Varying a nanobody against a bacterial GIY-YIG domain protein

The target was a small bacterial protein containing a GIY-YIG domain, a fold known from DNA-cutting enzymes.

Target sequence: MYYIYMLRCKDGSLYTGYTNDVAARLAKHQAGEAAKYTRAKLPVELVYQEEFESKSEAMKREAAIKKLSKREKEELVK

Starting nanobody: QVQLQESGGGLVQAGGSLRLSCAASGRTFGRLLMAWFRQTPGKEREFVAAILWSNDKTLYADSVKGRLTISRGNAKNTVSLQMNVLKPDDTAVYYCAAYYRSGRRVTSYWGQGTQVTVSS

In silico complex, binder last:
């Protein structure tokens, strides 16, 4: 299983990623060991998750979400 | 919709142990994970541990590995945090959180917190 997920950062911004293990990836973010963007903006909160059987479909979805405006991303997590 | 109640906090000497408990009431459908966070005055809330509801996989902050253990509690819809070899740096308000999926959205619910104080 593959997942796309979104994190609400301390400054109110949204971070999008993909993983095969959401729990492990979330812990890495909280420890400051996952991405520069989230490390500067801890704590983070999981607010969105979509499941895929295919890595390629998850990557396509992640790319599509990253092209959305801030308002459009906020509608997804609302 | 979901209410969380923490218990088990208190005062303990360094090197001692405490067991925190959190009971969730209300909705059970869509529960992804339950977690513990902690906060000291003037600092941001810090992740401590999480347990995935589907398979009981656990995760820990590096600062607590080997000393704190999250597990399902004996009672339905509860989680526990076993805290061993406590240090003054573990002094904080400990919050229980539960994360739920509704469609693609994830919502978190939080307890009011329980104080843990570790004296030297």

The site spanned an alanine-rich helix (target V22 to A31), a strand (E45 to Q49) and the end of the chain (V77 and K78). Initially the binder's CDR2 loop and framework met the helix, while CDR3 ran along the strand. Numbering is sequential along each chain, with no antibody scheme. All structures and outcomes here were computed, with a model's interface score standing in for any measurement of binding.

The first variant was K57->R in CDR2, where the lysine formed a salt bridge with target D21. It tied with the starting design by the score. Arginine made the same bridge, so the two positive side chains seemed interchangeable in this pose.

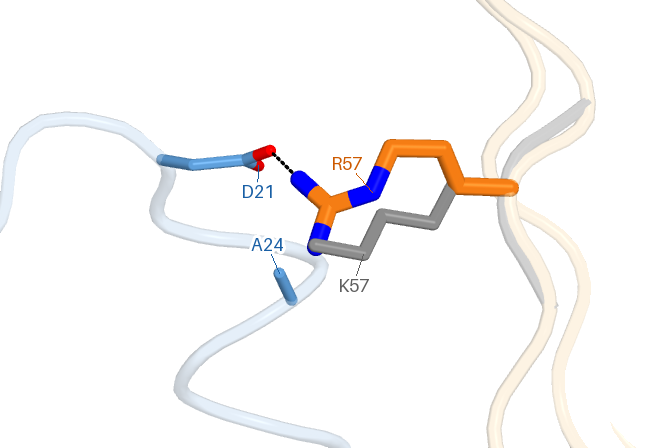
K57->R near target D21 and A24, with the old side chain in gray, the new one in orange and target residues in blue. Dashes in these pictures mark polar contacts in a single prediction; the text follows the consensus of the predictions, so the two can differ.

In L32->A + Y99->I, the CDR1 leucine had grazed target Q49 and the CDR3 tyrosine had rested on target L46. Predicted stability was essentially unchanged. A32 made no lasting contact and I99 only brushed target L26 and L46. Binder R101 settled against target V22 and L46, perhaps compensating.

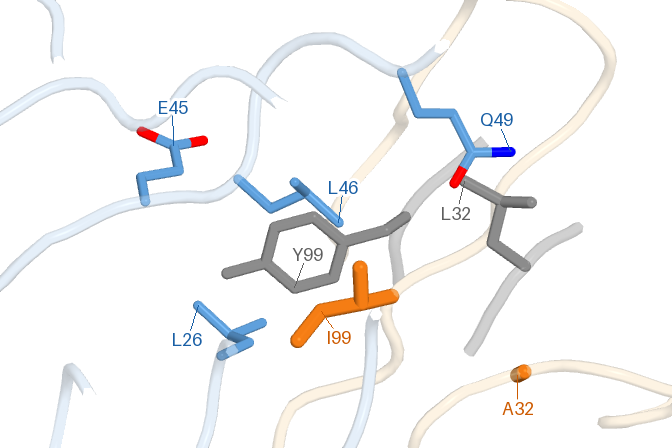
L32->A + Y99->I with target L26, E45, L46 and Q49.

S108->T altered a CDR3 serine hydrogen-bonded to target E45. The variant was neither superior nor inferior by the score. Threonine hardly reached E45, which suggested that the bond contributed little.

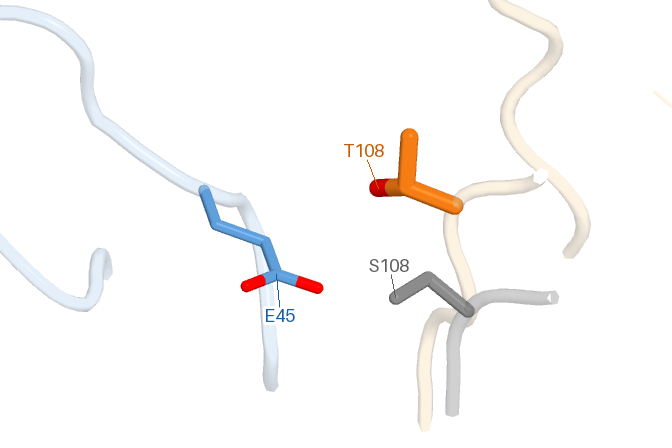
S108->T beside target E45.

L52->T replaced a CDR2 leucine lying against target A23. The prediction stayed level. Threonine also lay against A23, so a smaller side chain apparently sufficed here.

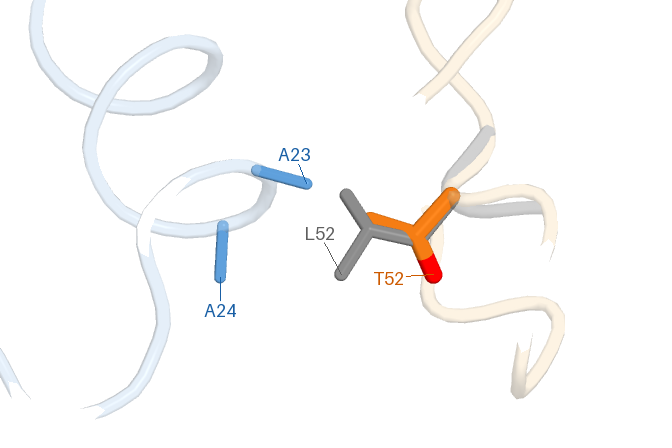
L52->T near target A23 and A24.

L52->I + R104->S changed that leucine along with a CDR3 arginine, which leaned on target Y48 and E50, formed a salt bridge with E50 and sat near the like-charged R61. This too scored about the same, and the starting design stayed. I52 touched target A23 and A24. S104 lost the bridge but kept the Y48 contact and a backbone hydrogen bond to target Q49, a bond that needs no long side chain.

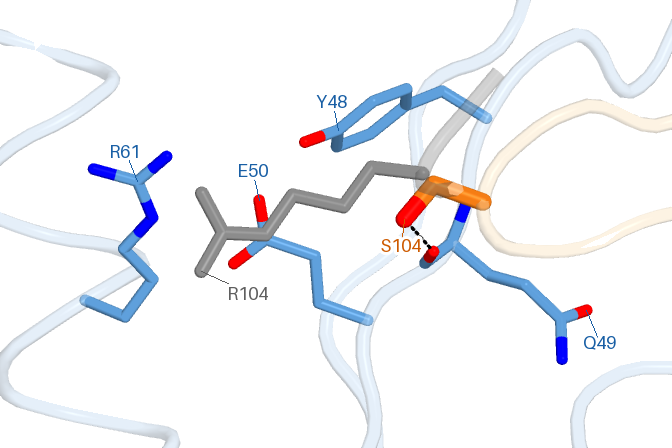
R104->S with target Y48, Q49, E50 and R61.

R105->N shortened a CDR3 arginine that lay on target V77 and K78 and hydrogen-bonded to the K78 backbone. The swap was predicted to destabilize the complex. The variant could not be placed reliably, so its contacts were unknown. Asparagine may have lacked the reach to hold the end of the target chain.

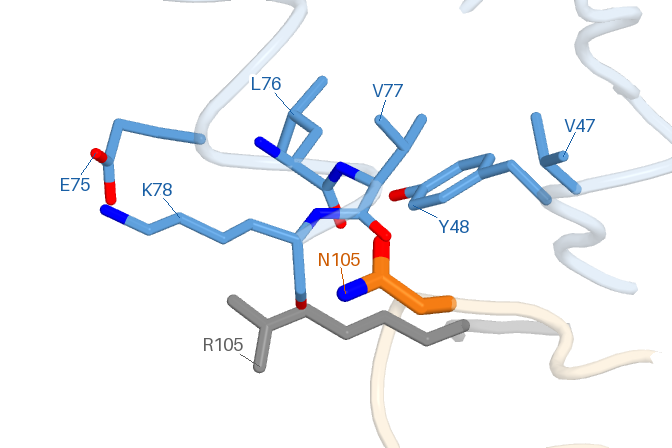
R105->N overlaid on the earlier pose, near target V47, Y48, V77 and K78.

L33->F changed a CDR1 leucine with no lasting hold on the target. The variant was far superior by the score and became the best design so far. The pose shifted, with F33 against target A23, L26 and A27, while binder L32, F47 and L52 gained helix contacts and the bridge from binder K57 to target D21 opened. Alanines leave a helix face flat and exposed, and a broad nonpolar ring probably covered it better than leucine could.

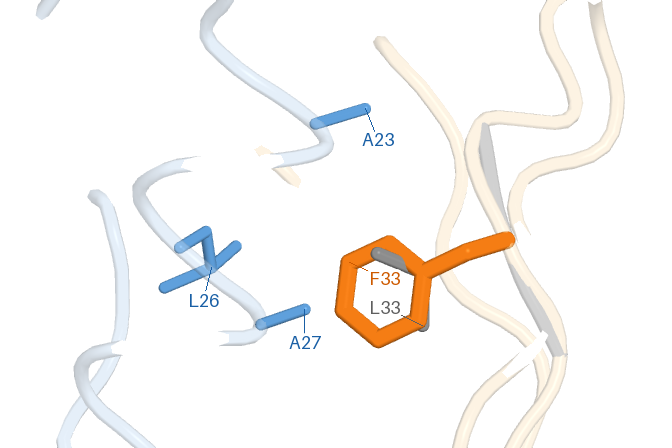
L33->F with target A23, L26 and A27.

K57->R was then made on the F33 design, in which the lysine had no regular partner. It was predicted to destabilize the complex greatly. R57 bridged to target D21, but the pose moved, and binder L32, F33 and F47 lost their contacts with target A23, A27 and A31, respectively. The bridge may have come at the expense of helix packing. A swap that was harmless in one design had proved costly in another.

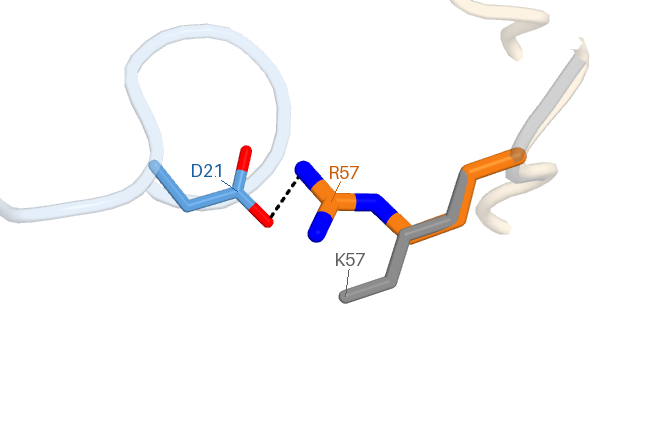
K57->R beside target D21.

F33->L + Y99->G removed the ring lying on target A23, L26 and A27, and a tyrosine that skimmed target L26 and Q30. By the score, the pair was far inferior to the best design so far. L33 retained only L26, and G99 had no persistent contact. Poorer helix coverage was the likely cause, although the glycine may have added to the loss.

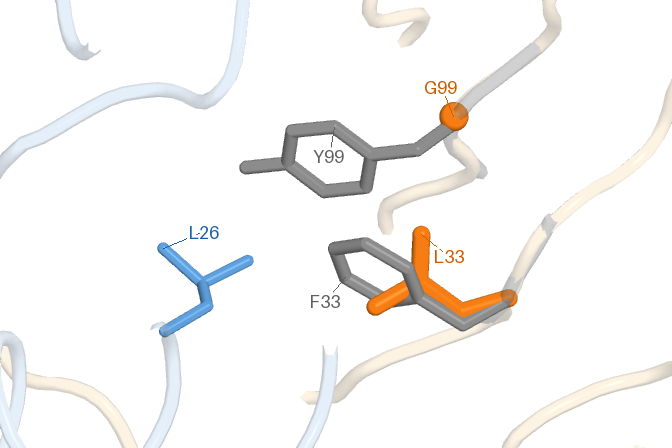
F33->L + Y99->G near target L26.

In L52->V + R104->V, the leucine had covered target A23 and A24, and the arginine had touched target Y48 and made backbone bonds to Y48 and Q49. The result was inferior by the score. V52 scarcely met A23, while V104 lay on Y48 and E50 and kept only the Q49 bond. The pose shifted and binder F33 left target A27, a plausible cost that could not be assigned to either swap.

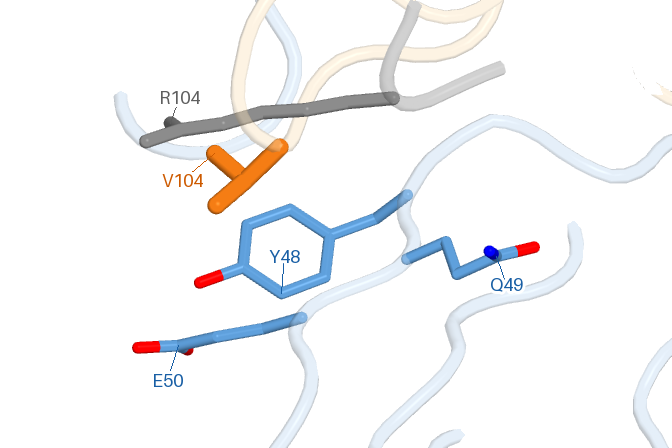
R104->V with target Y48, Q49 and E50.

N55->D + K57->R changed two CDR2 residues, neither in sustained contact with the target. Together they were predicted to stabilize the complex, and both were carried into the new best design so far. R57 bridged to target D21, this time without a shift in pose, while D55 stayed off the target. Since R57 alone had fared badly in the same parent, the aspartate evidently mattered, though the contacts did not show how.

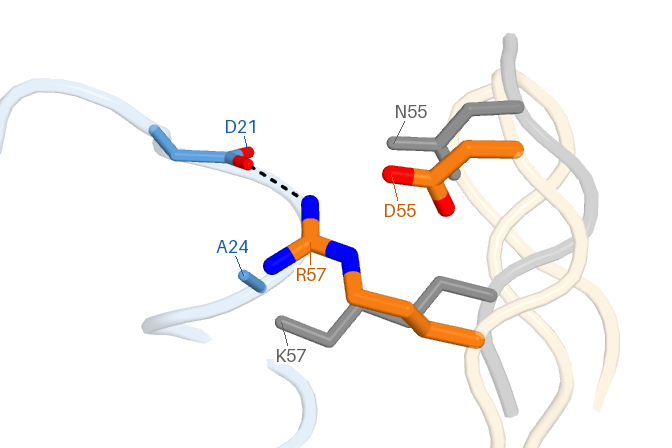
N55->D + K57->R near target D21 and A24.

F33->Y + R105->L added a hydroxyl to the ring on the helix and replaced an arginine that now bridged to target E45, lay on V47 and bonded to the V77 backbone. A large destabilization was predicted. In a shifted pose, Y33 kept only target L26, and L105 rested on target Y48 and V77 without the polar bonds. Either a hydroxyl on a nonpolar face or the missing arginine could have been responsible.

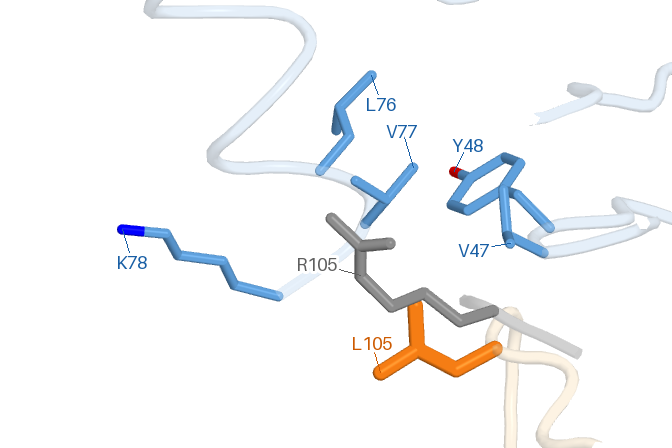
R105->L among target V47, Y48, L76, V77 and K78.

R57->H exchanged the arginine paired with target D21. The score hardly moved, and the best design so far kept R57. Histidine made no stable contact, so the salt bridge appeared dispensable.

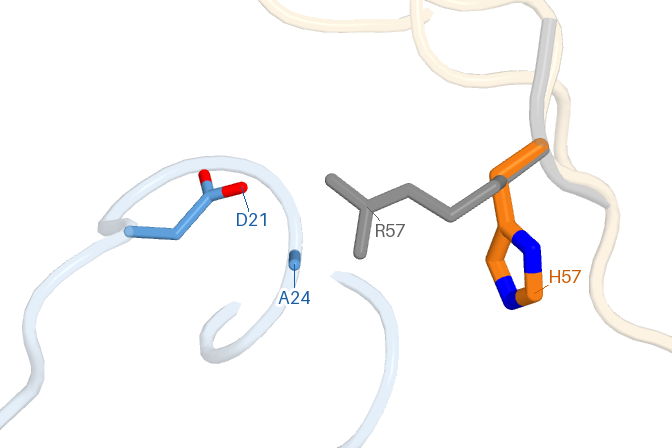
R57->H near target D21 and A24.

L52->F + R104->S replaced a leucine on target A24 and the arginine that touched target Y48 and bonded to the Y48 and Q49 backbone. This variant was markedly inferior by the score. F52 spread over target A23, A24 and A27, but S104 barely reached Q49, and binder R105 and V106 lost backbone bonds to target V77 and L46. Extra helix contact apparently could not offset a loosened CDR3. Serine had been tolerated in the earlier pose, so the ring or the new pose may have made the difference.

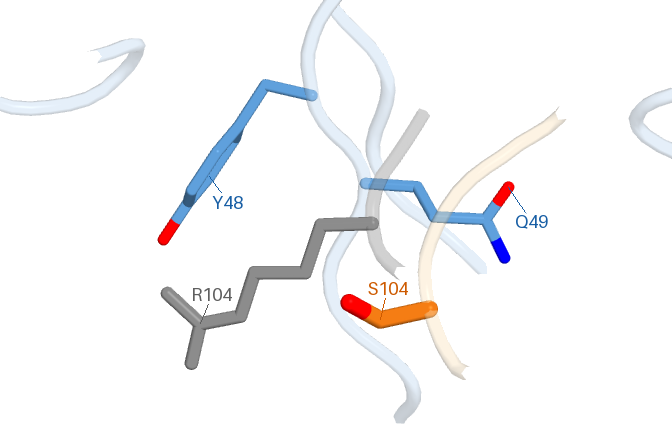
R104->S beside target Y48 and Q49.

R101->D reversed the charge of a CDR3 residue hydrogen-bonded to target Q49. The variant was superior by the score and took over as the best design so far. D101 kept a bond to Q49, and binder Y99 gained one to target Q30. The shorter side chain may have seated the loop better, though the contacts gave only a partial explanation.

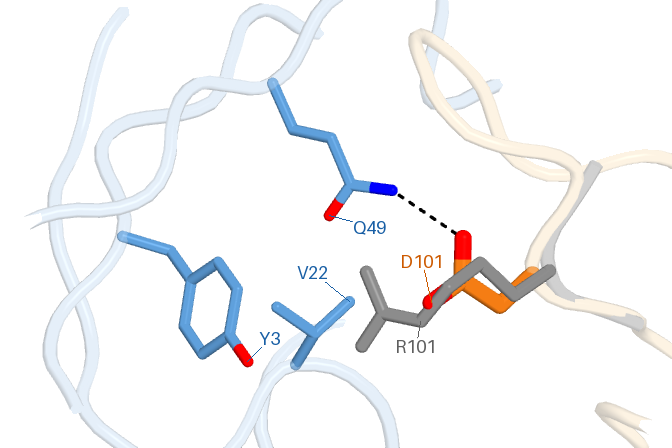
R101->D with target Y3, V22 and Q49.

L32->F + L52->R enlarged the leucines resting on target A23 and A24, respectively. The pair was predicted to destabilize the complex severely. F32 moved to target L46 and Q49, R52 bridged to target D21, and in the altered pose binder F33 lost target A27. Again, a new salt bridge did not seem to repay disturbed helix packing.

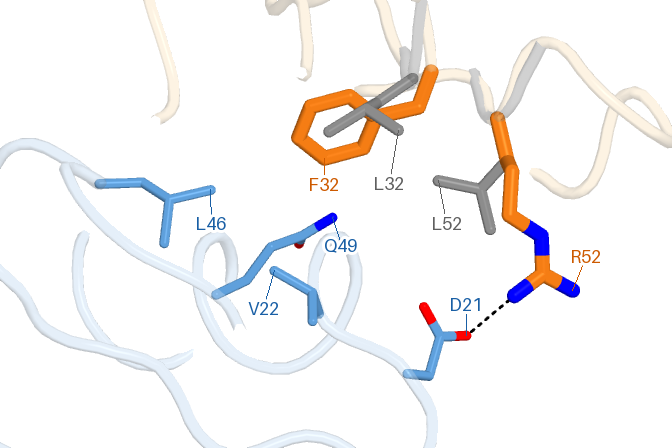
L32->F + L52->R with target D21, V22, L46 and Q49.

D101->G removed the side chain from the residue bonded to target Q49. It was inferior by the score. Glycine held no contact, and the backbone bond from binder G103 to Q49 also vanished. Arginine and aspartate had both bonded to Q49, so a polar side chain here probably helped to anchor the loop.

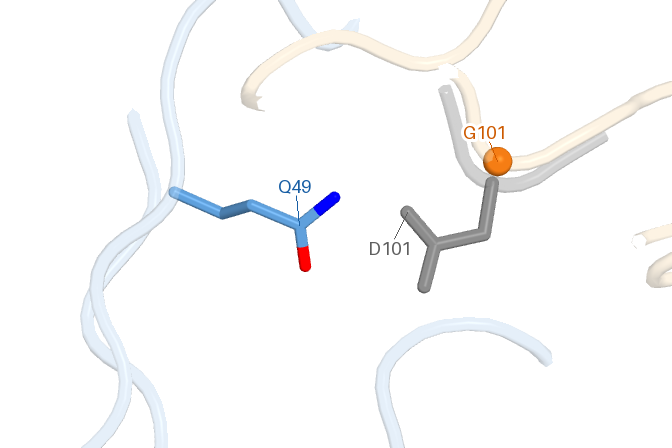
D101->G beside target Q49.

F33->Y + Y99->W changed the ring on target A23, L26 and A27 and the tyrosine bonded to target Q30. The prediction was a less stable complex. Y33 kept L26 and A27 but lost A23, while W99 merely brushed L26 and Q30 without the hydrogen bond. Either loss could have accounted for the result.

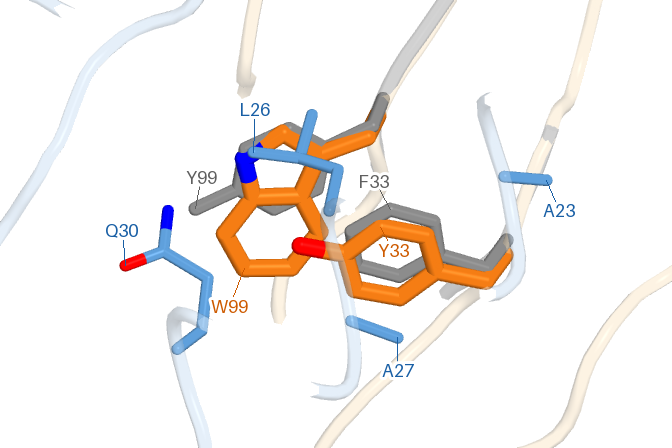
F33->Y + Y99->W with target A23, L26, A27 and Q30.

The best design overall carried L33->F + N55->D + K57->R + R101->D. It was far superior to the start by the score, and its interface was modelled with confidence.

Final nanobody: QVQLQESGGGLVQAGGSLRLSCAASGRTFGRLFMAWFRQTPGKEREFVAAILWSDDRTLYADSVKGRLTISRGNAKNTVSLQMNVLKPDDTAVYYCAAYYDSGRRVTSYWGQGTQVTVSS

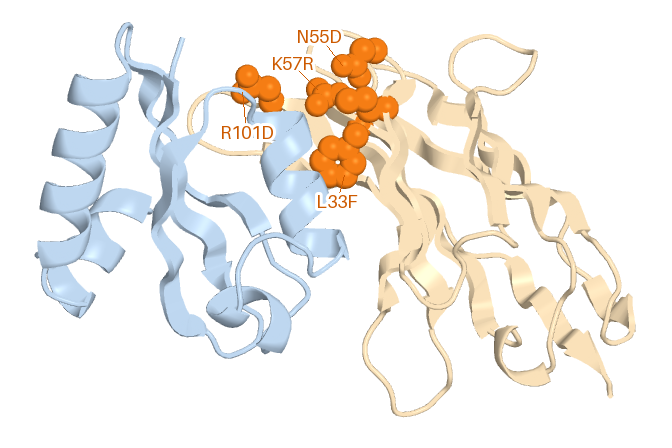
The final complex, with the target in pale blue, the binder in pale orange and side chains differing from the start as orange spheres.

The predictions favored, above all, nonpolar cover for the target helix. That meant phenylalanine at binder position 33 over target A23, L26 and A27, flanked by leucines at binder positions 32, 52 and 59, with framework F37 and F47 toward target Q30. They also favored CDR3 held along the strand, through backbone bonds from binder R104 to target Q49 and from V106 to L46. Binder position 101 did best with aspartate bonded to target Q49, and position 105 with a long arginine reaching the end of the target chain. Binder Y99 supplied a hydrogen bond to target Q30, though its worth was never isolated.

The predictions disfavored leucine at binder position 33, glycine at 101, asparagine at 105, and R57 without D55 once F33 was present. Tyrosine at 33 and bulky residues at 32 or 52 appeared only in inferior variants, but always alongside another swap. A salt bridge to target D21 looked optional, and never worth a loss of packing on the helix.